Side-chain changes in a minibinder for 2-phospho-L-lactate guanylyltransferase

The target is the enzyme 2-phospho-L-lactate guanylyltransferase, with this sequence: MNTPGHGGTPAILVMAKAPRPGTVKTRLHPLLDPQRCAELQAELIRHTMQLTTSHTPRAYLAYAPADGEDTLGTAVPAGVRLLLQRGEDLGQRLAAAVTDAFTDGARPLLVIGTDAPTLTAGHLTAAFTTLEDNDVALGPALDGGYYLIGLRAPHTSLFDLAPDMWSTDRVLTATRALGEGLNTGLLPPLRDLDTPEDAAALLPDPALPPQIAALLQPVESP

Its site combines a helix face, nonpolar strand and loop residues, and a charged edge. The starting design is a helical minibinder of 89 residues: MKEFYEKFEAVFNEVAEKDPELDLDILEKKMKEALAEYGDYAETAIDTMRAYLEILKARGEGFKEFAIKEFKQFMKNYRIALKAEEAAQ

Predicted complex (target, then binder):
């Protein structure tokens, strides 16, 4: 009889780009200037990290670029392990960070970004529950990617997509194809916050954190 | 979103009850008709479900029983997520 989770600690790995003006949320520039986009990214990181540390004692933040660590500031709670993202494309960066977390004793592991602001503790619970009976948990994003991938073991081949695939609406489909031999459980879809259309759709959602909602208001001078 | 998932479940159960084969084209069509007002959210949910059920169908005999089991698990995941959302309100 095998004991699930033997020799490991359930953990959450967050992948995030450092909140530097002009480098994040650039598709929101029709709505928000670059400084406000950086403030939004910082609040997304802070909110996501608070959610993860409230849910599990083992949390990682994999950030990029290397010189962006100082912009993370107080957005990162005490006890979170920081990892510098390594690799030439998103797939390599995911594989490296996942490998690092499993090598550090994480098992199972949830991997999330910071772009789905309506993600809740319930989604995290559903993902961990799914991994009791499945190899993989997937949370579909409306843009054709995923907001969450959960792994019972370090199935890093799931990140082996062609580098240009990561910018397409086919990421979820391609990841499912790579994982056809694995049992996968699905979570409800969520909307990422990347464009003014996304912002408009998210603002009436009661699950949108008030601090994020406030940052989505256009800046106007009387 | 409670209303979306109530309709989603109702359509699945209706098709599963009436169709011995659980025809995925019929299921997808009825889902799209019932959930059209939910836009790209419905499109993502329906496409994801369809793709998953095609994998189950390719595995062979017993497809309908497995599909019903897996759909119940998906609805459980939704209810867990919904409870956390309601508590945060």
């Amino acid at each position: 009889m095998n004991t699930p989770g033997h020799g490991g600690t359930p953990a959450i790995l967050v992948m995030a780009k450092a909140p530097r003006p002009g480098t994040v949320k650039t598709r929101l520039h029709p709505l928000l200037d670059p400084q406000r986009c950086a403030e939004l990214q910082a609040e997304l990181i802070r909110h996501t990290m608070q959610l993860t540390t409230s849910h599990t004692p083992r949390a990682y933040l994999a950030y990029a670029p290397a010189d962006g660590e100082d912009t993370l500031g107080t957005a990162v709670p005490a006890g979170v392990r920081l990892l510098l993202q390594r690799g030439e494309d998103l797939g390599q960066r995911l594989a490296a960070a996942v490998t690092d977390a499993f090598t550090d004793g994480a098992r199972p592991l949830l991997v999330i970004g910071t772009d789905a602001p309506t993600l809740t503790a319930g989604h995290l619970t559903a993902a961990f529950t799914t991994l009791e009976d499945n190899d993989v948990a997937l949370g579909p994003a409306l843009d054709g990617g995923y907001y969450l991938i959960g792994l019972r073991a370090p199935h890093t081949s799931l990140f082996d997509l062609a580098p240009d695939m990561w910018s397409t609406d086919r990421v979820l489909t391609a990841t499912r194809a790579l994982g056809e031999g694995l049992n996968t459980g699905l979570l409800p879809p969520l909307r990422d916050l990347d464009t003014p259309e996304d912002a408009a759709a998210l603002l009436p959602d009661p699950a949108l954190p008030p601090q994020i909602a406030a940052l989505l208001q256009p800046v106007e001078s009387p | 979103m409670k209303e979306f998932y109530e309709k989603f479940e109702a359509v699945f159960n209706e098709v599963a009850e009436k169709d011995p084969e659980l025809d995925l084209d019929i299921l997808e069509k009825k889902m799209k008709e019932a959930l059209a007002e939910y836009g790209d959210y419905a499109e993502t949910a329906i496409d994801t479900m369809r793709a998953y059920l095609e994998i189950l169908k390719a595995r062979g005999e017993g497809f309908k029983e497995f599909a019903i089991k897996e759909f119940k698990q998906f609805m459980k995941n939704y209810r867990i997520a919904l409870k956390a959302e309601e508590a945060a309100q």

Binder helix 3 lies across target P140, L142, R176, L186 and P189, while helix 4 runs over target L186 to P188 and the helix bearing G122 to T130. All structures and binding effects here come from a computer model's assessment of the interface, not from measurement. Each mutant is compared with the working design, the best so far.

Problem: What does A81I, in binder helix 4, do?

Solution: Predicted binding is greatly improved. Alanine touches only target H123, whereas isoleucine also reaches G122, A126 and P188, probably filling space between the target's helix and loop. Binder Y5 gains target P188, although binder N77 leaves L187. A81I enters the working design.

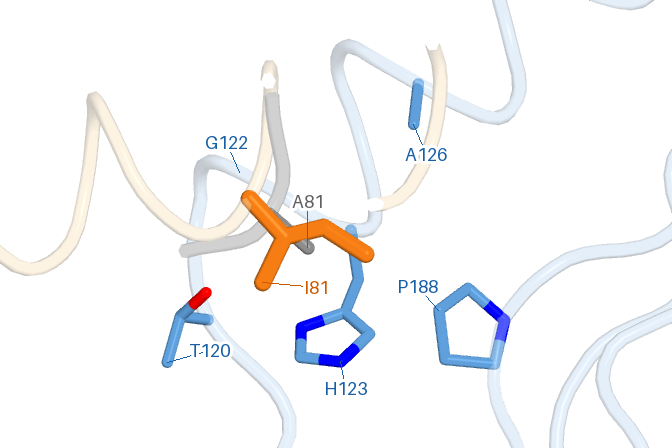
A81I near target G122, H123, A126 and P188, with the old side chain gray, the new one orange and target residues blue. Only one of the repeated predictions is pictured each time, with dashes for its possible hydrogen bonds; a bond that most other predictions lack is treated as absent in the text.

Problem: How does F74M, in the same helix, compare?

Solution: It ranks far lower and is dropped. The ring covers target L186, L187 and P188, but methionine only grazes L186. Binder Y41 and Y52 lose hydrogen bonds to the target backbone, and binder Y78 leaves P188. A flexible, unbranched chain may brace this patch poorly.

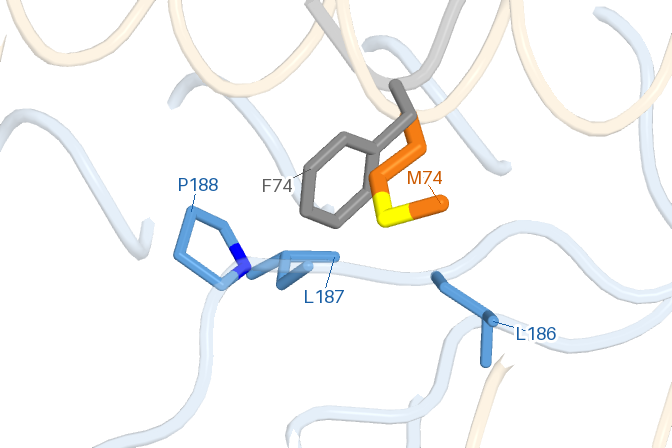
F74M beside target L186, L187 and P188.

Problem: E70Q replaces an acid with an amide in helix 4. What follows?

Solution: Predicted binding is stronger. Glutamate has no lasting partner, while glutamine hydrogen-bonds to target N134 and the T184 backbone, plausibly because an amide can donate hydrogen bonds. Binder I55 also meets target E180, and binder R59 bonds to target N183 and the L182 backbone. E70Q is kept.

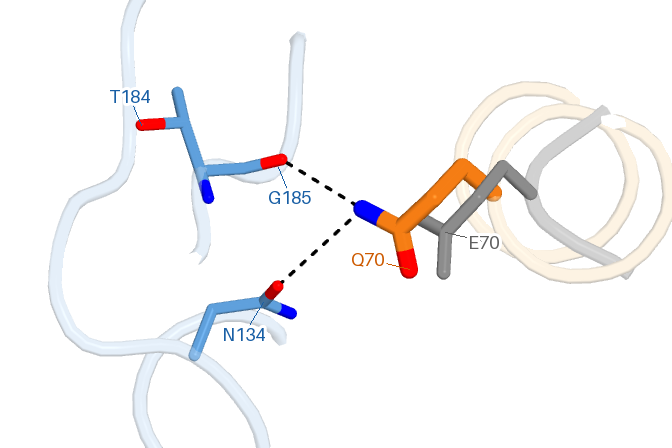
E70Q with target N134, T184 and G185.

Problem: Where does Y41R, in helix 3, rank?

Solution: Far below the working design, so Y41 stays. Tyrosine rests on target P189 and hydrogen-bonds to its backbone. Arginine finds no stable contact, and binder Q70 loses its bond to target T184. Proline's nonpolar ring likely suits an aromatic partner better than a charged one.

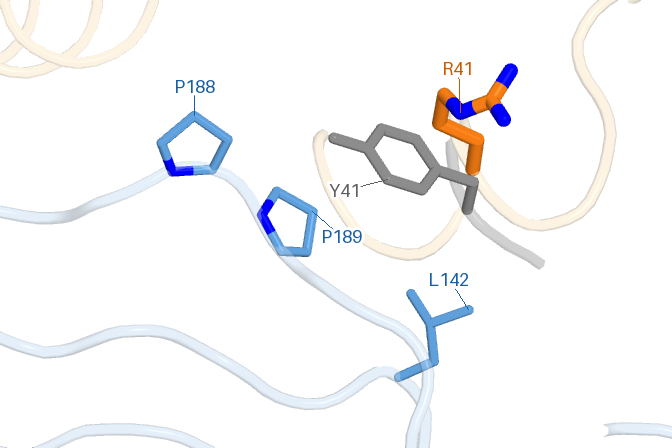
Y41R near target L142, P188 and P189.

Problem: What is the effect of I55L in helix 3?

Solution: Predicted binding is essentially unchanged. Isoleucine lies against target R176 and E180, and leucine retains only R176, suggesting that the E180 contact matters little. I55 stays.

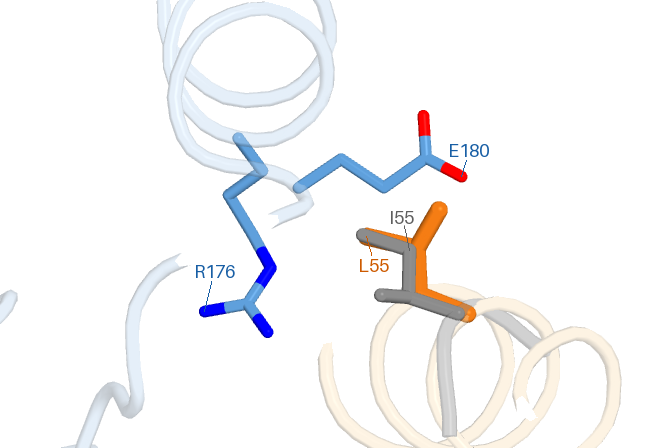
I55L beside target R176 and E180.

Problem: And I55R, which puts a charge there?

Solution: It ranks about level and is not adopted. Arginine touches target R176 and A177 and forms a salt bridge with E180, but repulsion from nearby R176 may cancel the benefit. The position may also simply be tolerant.

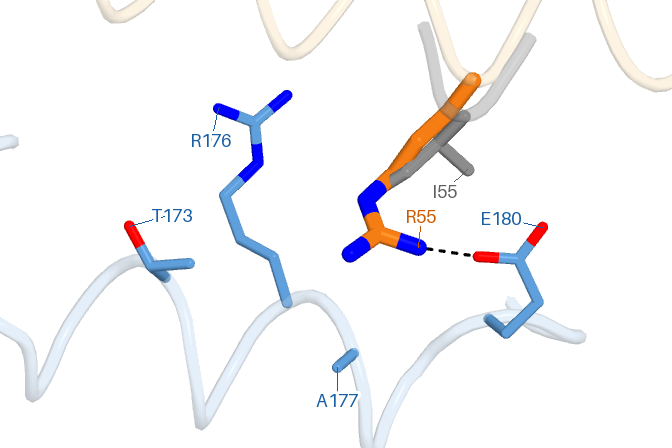
I55R among target T173, R176, A177 and E180.

Problem: How does T48F, in helix 3, fare?

Solution: Predicted binding is reduced. Threonine sits against target P140 and L186, with its backbone hydrogen-bonded to R176. Phenylalanine keeps P140 but exchanges the others for L172. Binder D40 loses its salt bridge to target R191, and binder Y5 and T44 leave target P188 and P189, respectively. The ring's bulk may disturb the fit, and T48 remains.

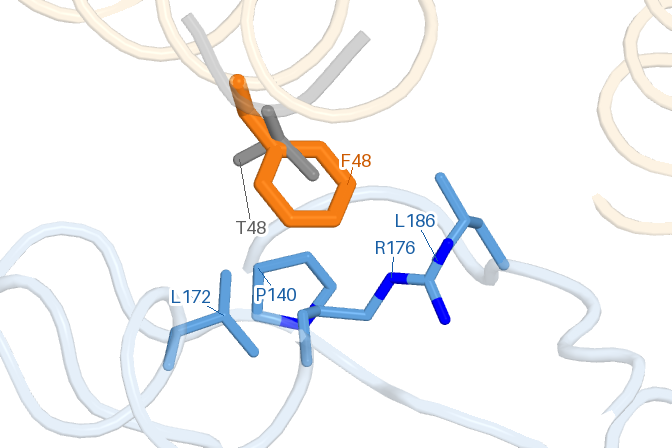
T48F with target P140, L172, R176 and L186.

Problem: What happens with A45R, a turn away?

Solution: The ranking hardly moves, although the binder shifts. Alanine's contact with target P189 gives way to a salt bridge with target D205. Helix 3 picks up target P204 and P206, while binder Y5, D40 and Y41 lose contacts with P188, R191 and P189, respectively. Gains and losses appear to balance, and A45 stays.

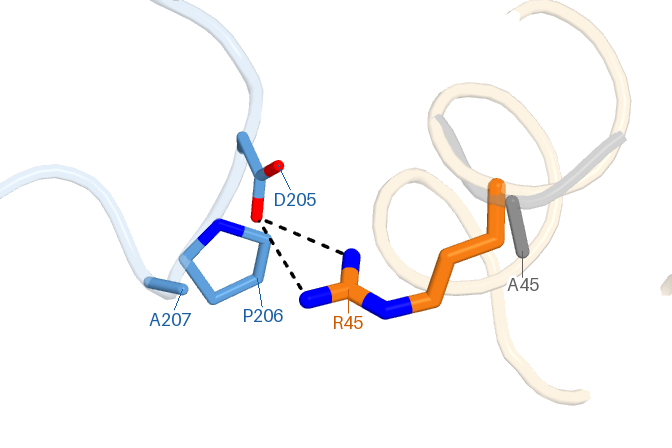
A45R near target D205, P206 and A207, with the old binder overlaid on the new pose.

Problem: What does T48R do in helix 3?

Solution: Predicted binding is much weaker, and the change is discarded. Arginine gives up target P140, R176 and L186 and merely brushes P189. Binder A45 and I55 lose target P189 and E180, respectively. Together with T48F, this suggests little room for a large side chain.

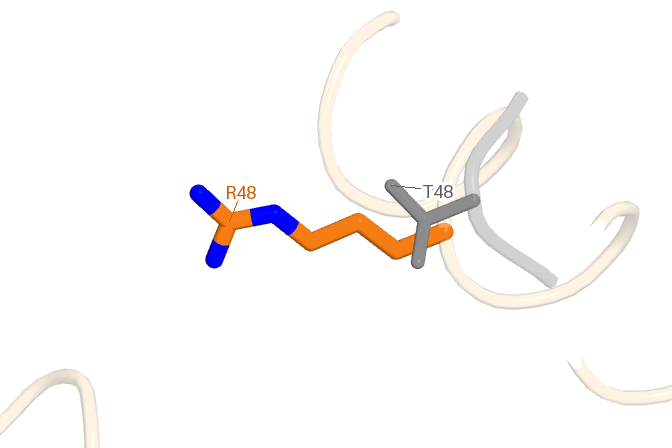
T48R with the old binder overlaid on the new pose and no target residue near enough to draw.

Problem: How does T44D, also in helix 3, compare?

Solution: It is far inferior by the score. Threonine touches target L142 and P189, but aspartate keeps only L142. Farther along the helix, binder A45, T48 and I55 lose target P189, L186 and E180, respectively. Placing a carboxylate against nonpolar residues is probably costly. T44 is retained.

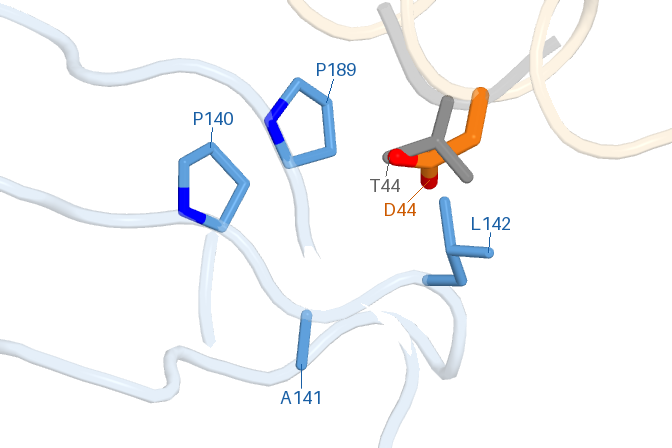
T44D beside target P140, A141, L142 and P189.

Problem: Y52E exchanges a ring for an acid in helix 3. What results?

Solution: The mutant ranks higher. Glutamate gives up tyrosine's hydrogen bond to the target T184 backbone, still touches T184 and L186, and adds packing and a salt bridge with R176. Nearby, binder T48 trades target L186 for L172, and binder R59 leaves L182 and approaches the like-charged R176. The salt bridge may help, though so might removing the ring. Y52E is carried forward.

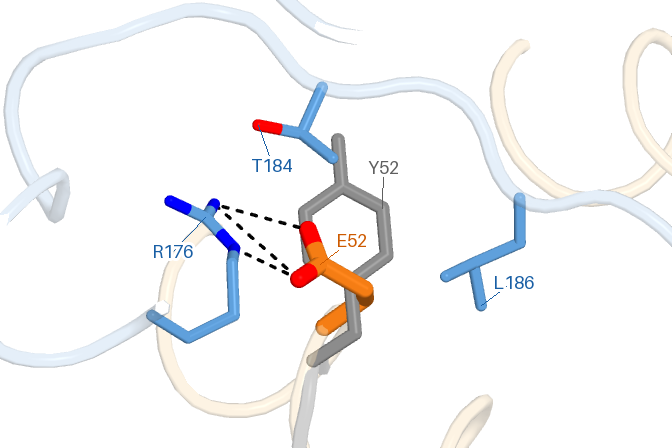
Y52E with target R176, T184 and L186.

Problem: What if E52R then reverses that charge?

Solution: Predicted binding is about the same, so E52 stays. Arginine loses the salt bridge but hydrogen-bonds to target T184 and still lies on T184 and L186. Binder R59 moves away from target R176 and regains the L182 backbone. A negative charge thus seems unnecessary, and a flexible polar chain may be what suits this position.

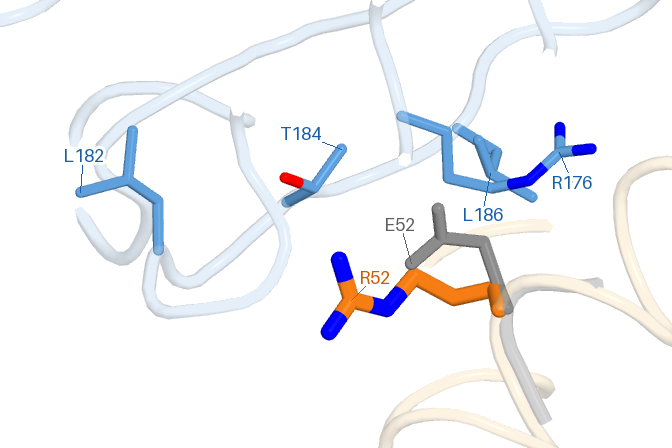
E52R near target R176, L182, T184 and L186.

Problem: Where does K76T, in helix 4, rank?

Solution: Roughly level with the working design. Lysine only skims target T129 and threonine makes no persistent contact, so little seems to be at stake. K76 remains.

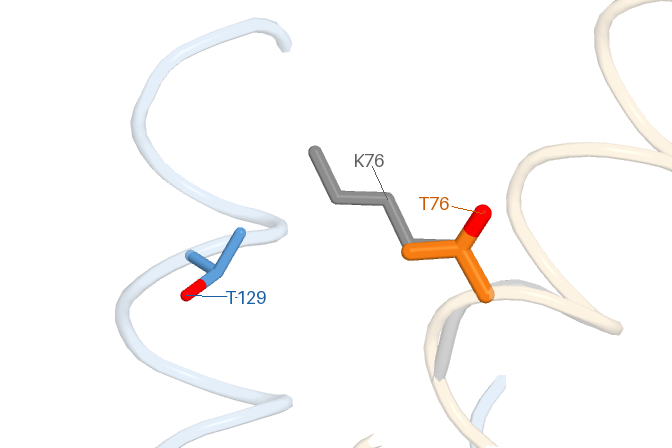
K76T beside target T129.

Problem: What comes of A84Y, farther along helix 4?

Solution: It leaves predicted binding practically unchanged and is not kept. Alanine scarcely reaches target G122, whereas tyrosine lies on A121, G122 and T125 and hydrogen-bonds to T125. The contacts do not explain the lack of gain.

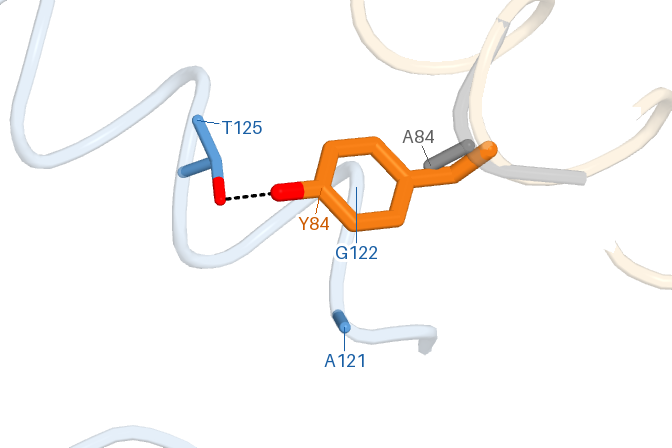
A84Y with target A121, G122 and T125.

Problem: How does F74I, in helix 4, fare?

Solution: It ranks about the same, and F74 stays. Isoleucine keeps target L186 but loses L187 and P188, while binder N77 picks up L187. A ring is apparently not essential. Isoleucine's stiffer, branched shape may hold L186 better than methionine does, although the two changes are made in different working designs.

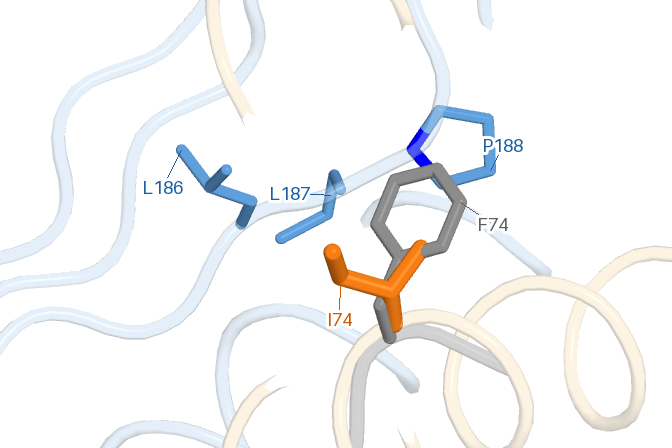
F74I beside target L186, L187 and P188.

The best design overall carries A81I, E70Q and Y52E, ranks far above the start and has a confidently predicted interface. Its sequence is: MKEFYEKFEAVFNEVAEKDPELDLDILEKKMKEALAEYGDYAETAIDTMRAELEILKARGEGFKEFAIKQFKQFMKNYRIILKAEEAAQ

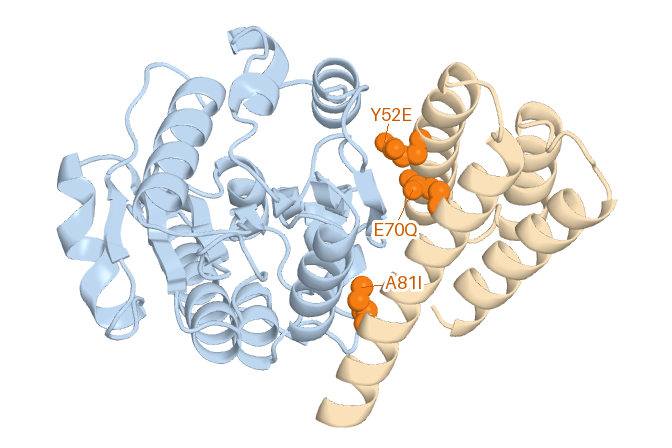
The whole final complex, with the target pale blue, the binder pale orange and side chains that differ from the start as orange spheres.

Against this target, the predictions favor close nonpolar packing over target L186 to P189, bordered by polar contacts. On binder helix 3, that means tyrosine at 41 against target P189, compact uncharged residues such as threonine at 44 and 48, and glutamate or arginine at 52. On helix 4, they favor an amide at 70 facing the target T184 backbone, phenylalanine or isoleucine at 74 over target L186, and isoleucine rather than alanine at 81.

Binder positions 45, 55, 76 and 84 accept the changes tried without predicted gain. The predictions argue against arginine at 41, aspartate at 44, large side chains at 48 and methionine at 74.